# Side-chain substitutions at a nanobody interface with NusB

## The site and the starting design

A protein surface that mixes acidic side chains, exposed hydrocarbon and bare loop backbone asks several things of a binder at once. The nonpolar patches must be covered, while each polar group that loses its water needs a new partner. The transcription antitermination protein NusB from Actinomycetota presented such a surface, spread across helices and loops, to a nanobody of 121 residues.

Target sequence: MHRAGLIPAGGAAASVTSVPGFGTRREAREDALAVLYEAEIAGGSSQEALGRRAVPPSDYAVEIALGVDADRERLDGLLRSHLVGWRLERLAVVDRALARMAAWELAHRDDVPTGVVLSEAVALATQYCGGDSPRFLNGVLRAVADEVRGIT

Starting nanobody: QVQLVESGGGLVQPGGSLRLSCAASGFTFTDYLMYWVRQPPGKGLEWVSGISYKGDYRIYADSVEGRFTIIRDNDKKMVYLQMTSLKTEDTAVYYCAKGRKSNSEGGLSYEGQGTQVTVSS

A model of the two together, with the target as the first chain:
Amino acid sequence: MHRAGLIPAGGAAASVTSVPGFGTRREAREDALAVLYEAEIAGGSSQEALGRRAVPPSDYAVEIALGVDADRERLDGLLRSHLVGWRLERLAVVDRALARMAAWELAHRDDVPTGVVLSEAVALATQYCGGDSPRFLNGVLRAVADEVRGIT
Amino acid sequence: QVQLVESGGGLVQPGGSLRLSCAASGFTFTDYLMYWVRQPPGKGLEWVSGISYKGDYRIYADSVEGRFTIIRDNDKKMVYLQMTSLKTEDTAVYYCAKGRKSNSEGGLSYEGQGTQVTVSS
């Protein structure tokens, strides 16, 4: 089976160089969320979910998906310590995956401003979780940010 | 200009081992995940393995999991693929590929001539 999306080299440098911005990272976060969701539904790892894909997603998506798995217990501990009135295991799968991804960025990507991590998490929660999830996750993730990056 | 130069291929018997090398230049090596892709005879390209910026995370296609190991050396700007337990279906031209920053860049980008691996008894 031919794998879609791979590009043979042959003069790829004809285009203007572009530097990825926050919009590019939004796409990567959506892809990472999909990988994390798929892994949880299948009862497996992000590595396994990535291995089944015809082409890996962009670098940041791969980094997030693998990073969350590698730090899963610490990230879950951070989340549990700040969940008020909820147990982590009772969140919908997509809500839990989103919370883990945002917590990972807060803990591991100090080059991404706290406000950006929180606003991106709210945007994804609004799109994929619905209901009160955006407000709820924003509160939990703000508390995680205060713990791992300091109160400001 | 991105340059990726592959070497280390050859003819081996099933069950054998090879180590492929890739020398990278023309871009900030540590800003990208690095991959190996391959093209089996008469077939399209398929990805094989990828490695994170610092080398602390690795991914493998299902067909090579447990048999291949990807390694990077950021000081030397090198990527390696240690292949063991080789099978005839591993016969392909192997290319080193630079990762991408967005899906709009298309798939994985490779620039080299590749290195031929032939697994035959």

All structures and effects on binding described here came from computation rather than experiment. Residues are numbered sequentially along each chain, without an antibody numbering scheme. Each variant was made from the reference, the best design up to that point, and compared with it. Substitutions were carried forward only when the variant became the reference.

## The target's proline-containing loop and flanking helices

The variant Y35->F/R100->K ranked far lower than the starting design. In the reference, binder Y35 lay against target P56, while binder R100 hydrogen-bonded to the P56 backbone, rested on target S58 and used its own backbone to bond with target D59. The substitutions removed a hydroxyl and exchanged a guanidinium for an amine. Although both were conservative, the variant could not be placed reliably on the target, and the loss could not be assigned to either alone.

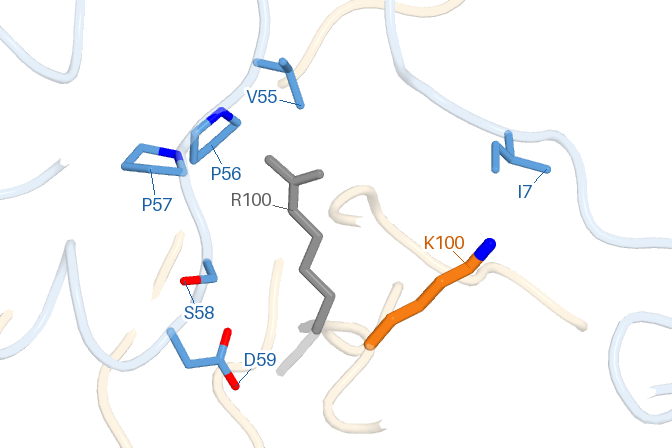
R100->K is overlaid on the reference pose near target P56, S58 and D59, with the old side chain in gray, the new one in orange and target residues in blue. These views use one predicted model apiece and draw its polar contacts as dashes; the discussion ignores those that don't recur across predictions.

Y53->K/R58->S came out ahead in the prediction and became the reference. Binder Y53 had leaned on target E63, whereas lysine formed a salt bridge with it, a natural match for a carboxylate. Binder R58 had only grazed target Q47, and the serine bonded to it through its backbone. The pose also shifted, parting binder Y57 from target L66 and G67 and breaking the salt bridge between binder K101 and target D59. The new polar contacts may have outweighed these losses, but neither substitution was tested alone.

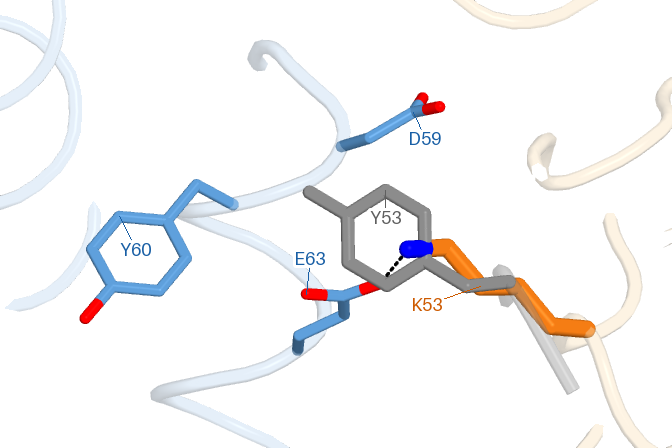
Y53->K is shown with target D59, Y60 and E63.

Predicted affinity was far lower for R100->L. Leucine has no side-chain donor to replace arginine's hydrogen bond to the target P56 backbone, and no dependable complex emerged. This single substitution suggested that hydrocarbon bulk could not stand in for arginine beside the loop.

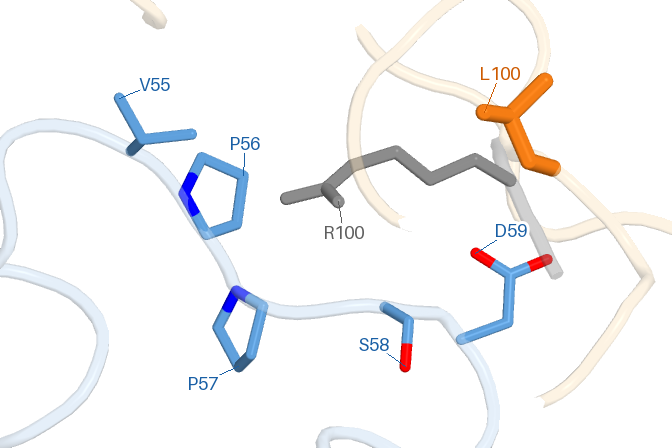
R100->L is overlaid on the reference pose beside target V55 to D59.

I59->N was predicted to be very harmful. Binder I59 had nestled among target Q47, L50 and L66, and the variant had no well-defined binding position. Asparagine is similar in size but polar, so the likely cost was placing an amide against leucines that could not satisfy it.

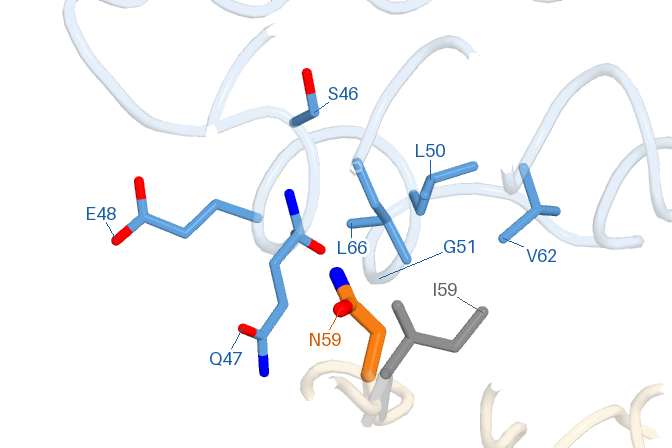
I59->N is overlaid on the reference pose among target Q47, L50, V62 and L66.

## The nanobody's third loop and adjoining framework

Y35->W/S102->Y came out far behind in the prediction. Binder Y35 had contacted target P56, and binder S102 target T24. Both side chains grew, so crowding was plausible, but without a trustworthy pose neither site could be singled out.

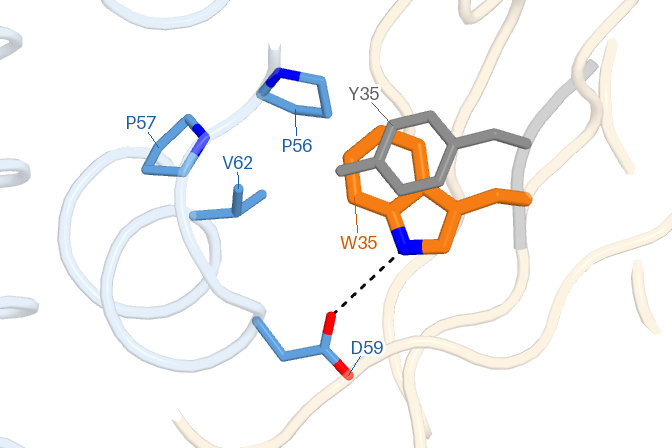
Y35->W is shown with target P56, P57, D59 and V62.

The pair S102->F/N103->F was expected to hurt greatly. In the reference, binder S102 met target T24, and binder N103 lay against target E27 while hydrogen-bonding to target D31. The variant found no reliable placement, perhaps because large nonpolar rings suited this polar, acidic patch poorly.

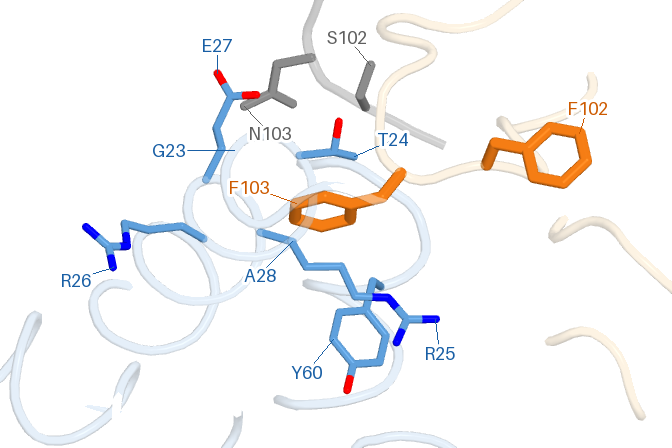
S102->F/N103->F is overlaid on the reference pose near target T24 and E27.

L108->V/Y110->R ranked lower. Binder L108 had rested on target P56, which the shorter valine scarcely reached, and neither residue at binder position 110 held a steady contact. Binder N103 gained a hydrogen bond to the backbone of target S58. Poorer coverage of the proline may have caused the decline, although the paired change left this uncertain.

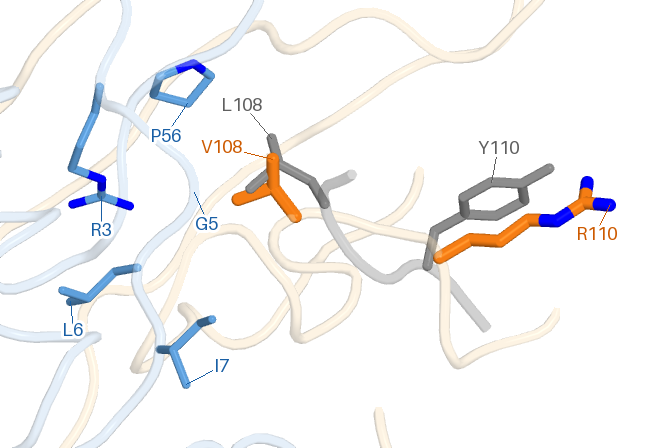
L108->V/Y110->R is shown with target R3, L6, I7 and P56.

## The nanobody's second and third loops and their neighbours

S52->V was predicted to be helpful and was kept in the new reference. Binder S52 had made no lasting target contact, while valine just brushed target L66. A nonpolar group suits a leucine neighbour, but so faint a contact explained the gain only in part.

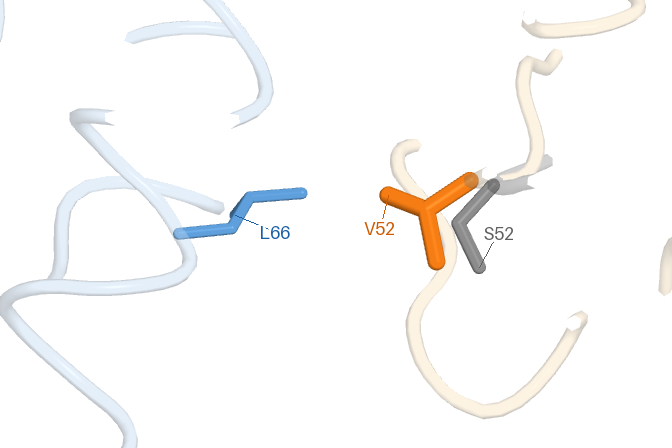
S52->V is shown with target L66.

With R100->H, predicted affinity was much lower. Histidine preserved the contact with target S58 and the backbone-mediated bonds to target D59, but lost the hydrogen bond to the target P56 backbone, presumably for lack of reach. New contacts elsewhere, from binder L45 to target L6 and from binder Y110 to target I7 and A9, did not compensate.

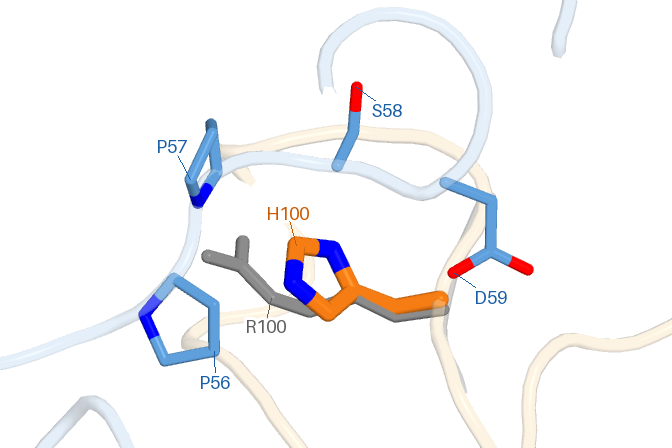
R100->H is shown beside target P56 to D59, with the reference binder overlaid on the variant's pose.

S58->N ranked about level with the reference, which therefore kept its serine. Both binder residues hydrogen-bonded to target Q47 through the main chain, which probably explained why exchanging these small polar side chains mattered little.

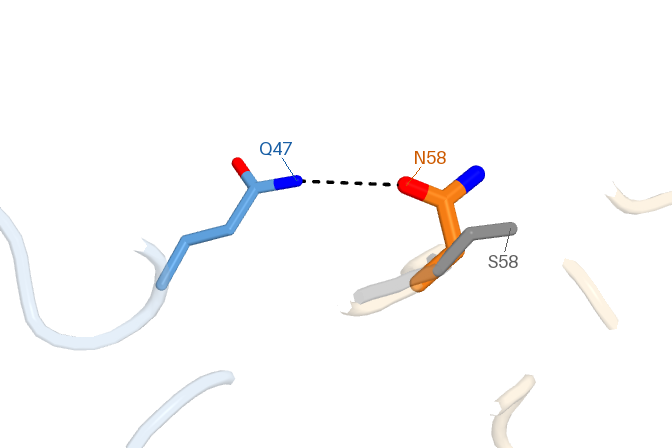
Binder S58->N is shown with target Q47.

Y35->D ranked far lower. The binder's aromatic ring had lain against target P56, and without it the complex was not modelled with confidence. Aromatic faces pair well with proline rings, whereas aspartate offers little such surface and may also have been repelled by nearby target D59.

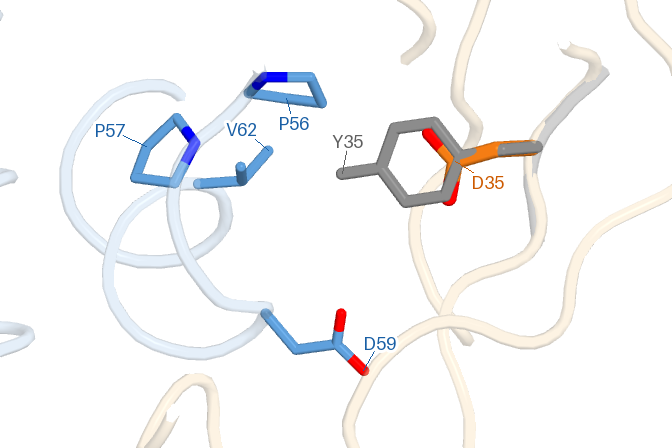
Y35->D is overlaid on the reference pose near target P56, D59 and V62.

The prediction put L33->R/R100->N far behind. Binder L33 had touched target D59, V62 and E63 and bonded to D59 through its backbone, while binder R100 had held the adjacent loop. No credible pose remained, despite the acidic partners available to the new arginine. Since other replacements of R100 were costly alone, the share due to L33->R was unknown.

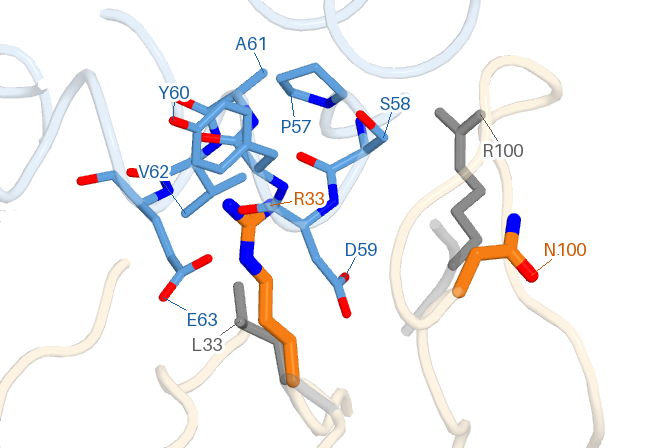
L33->R/R100->N is overlaid on the reference pose near target S58, D59, V62 and E63.

K101->Q/N103->H was expected to hurt. Binder K101 had only skimmed target T24 and S58, and glutamine did likewise while also grazing target D59. At binder position 103, histidine still lay against target E27 and bonded to target D31, but asparagine's hydrogen bond to E27 was gone. That loss was a plausible cause, though the second substitution and a shift in pose complicated the reading.

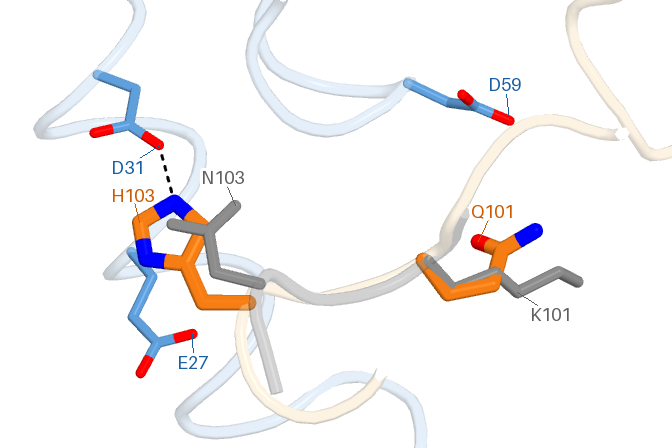
K101->Q/N103->H is shown with target E27, D31 and D59, with the reference binder overlaid on the variant's pose.

For G99->Y/R100->Y, predicted affinity was far lower. Binder G99 had made only a glancing contact with target D59, next to the bonds from binder R100 to target P56 and D59. The variant could not be positioned reliably. Losing arginine might alone have accounted for this, and the adjacent rings may have added crowding.

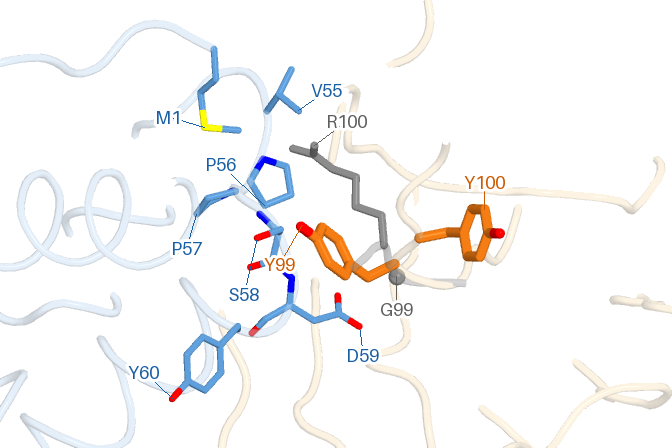
G99->Y/R100->Y is overlaid on the reference pose beside target V55 to Y60.

G99->A was predicted to be very harmful. A single added methyl group left no convincing pose, which glycine's marginal contact with target D59 did not explain. The position may have lacked room for a side chain, or required a backbone conformation that favors glycine.

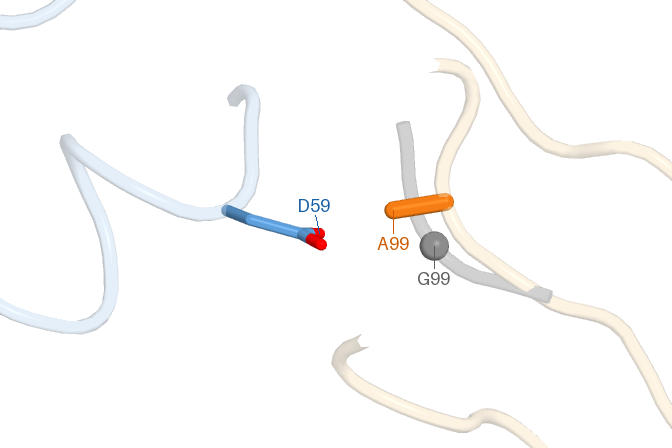
G99->A is overlaid on the reference pose beside target D59.

Y57->L ranked higher and became the reference. Binder Y57 had contacted target A70, and leucine kept that contact while also reaching target L66. A branched aliphatic side chain apparently fitted this nonpolar helix face better than the longer, flat phenol.

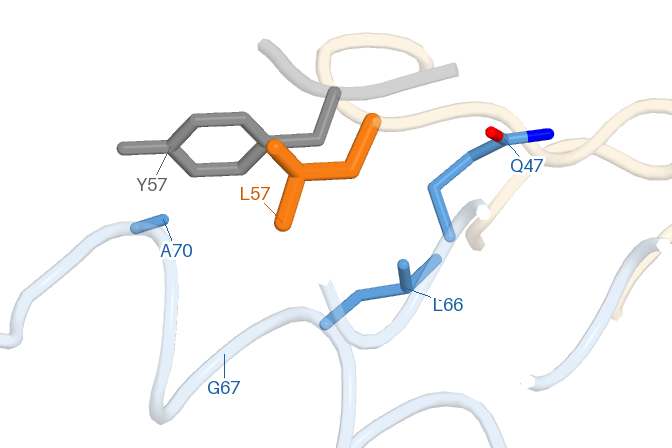
Y57->L is shown with target Q47, L66, G67 and A70.

R100->S came out behind in the prediction. Serine retained the backbone-mediated bonds to target D59 but gave up the bond to the target P56 backbone and the contact with target S58. Binder L108 gained a main-chain hydrogen bond with target I7, and binder Y110 settled against target I7 and P8. The penalty was milder than those for leucine or histidine, although the references differed. Histidine had also gained contacts near the target's N terminus, so these did not clearly explain the difference.

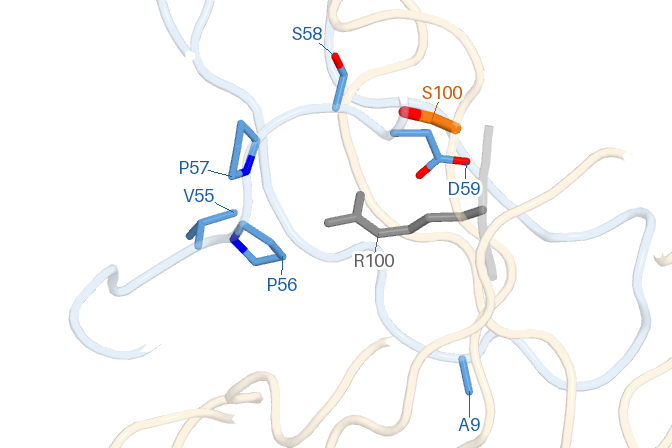
R100->S is shown with target A9 and V55 to D59.

## The interface as a whole

The best design carried S52->V/Y53->K/Y57->L/R58->S. It ranked far higher than the start, and its interface was predicted with confidence.

Final nanobody: QVQLVESGGGLVQPGGSLRLSCAASGFTFTDYLMYWVRQPPGKGLEWVSGIVKKGDLSIYADSVEGRFTIIRDNDKKMVYLQMTSLKTEDTAVYYCAKGRKSNSEGGLSYEGQGTQVTVSS

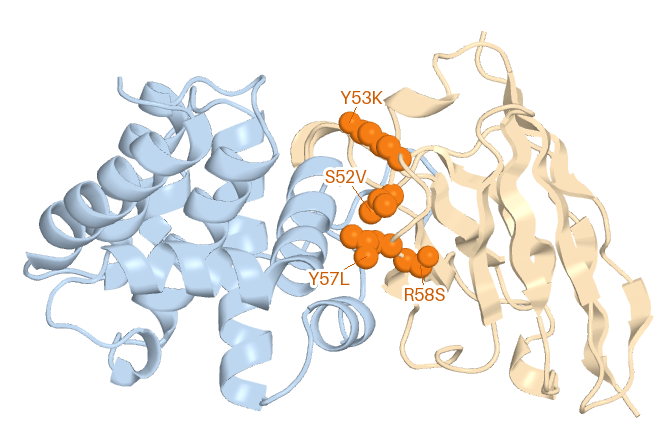
The final complex is shown with the target in pale blue, the binder in pale orange and the side chains that differ from the start as orange spheres.

Along the target loop and helix start from P56 to D59, the predictions favored arginine at binder position 100 to reach the backbone, glycine at 99, and tyrosine at 35 against the proline, with binder L33 lying alongside. On the helical surface formed by target L50, L66 and A70, they favored aliphatic side chains: binder I59, L57 and, at the margin, V52. Acidic groups were best met by polar partners, with binder K53 facing target E63 and binder N103 facing target E27 and D31, although both preferences rested on paired substitutions. Binder position 58 acted through its backbone and accepted serine or asparagine.

The predictions disfavored every tested replacement of binder R100, even a methyl group at 99, an acid at 35 and an amide at 59. Less certainly, because the changes came in pairs, they also argued against large rings at binder positions 102 and 103 and a shorter side chain at 108.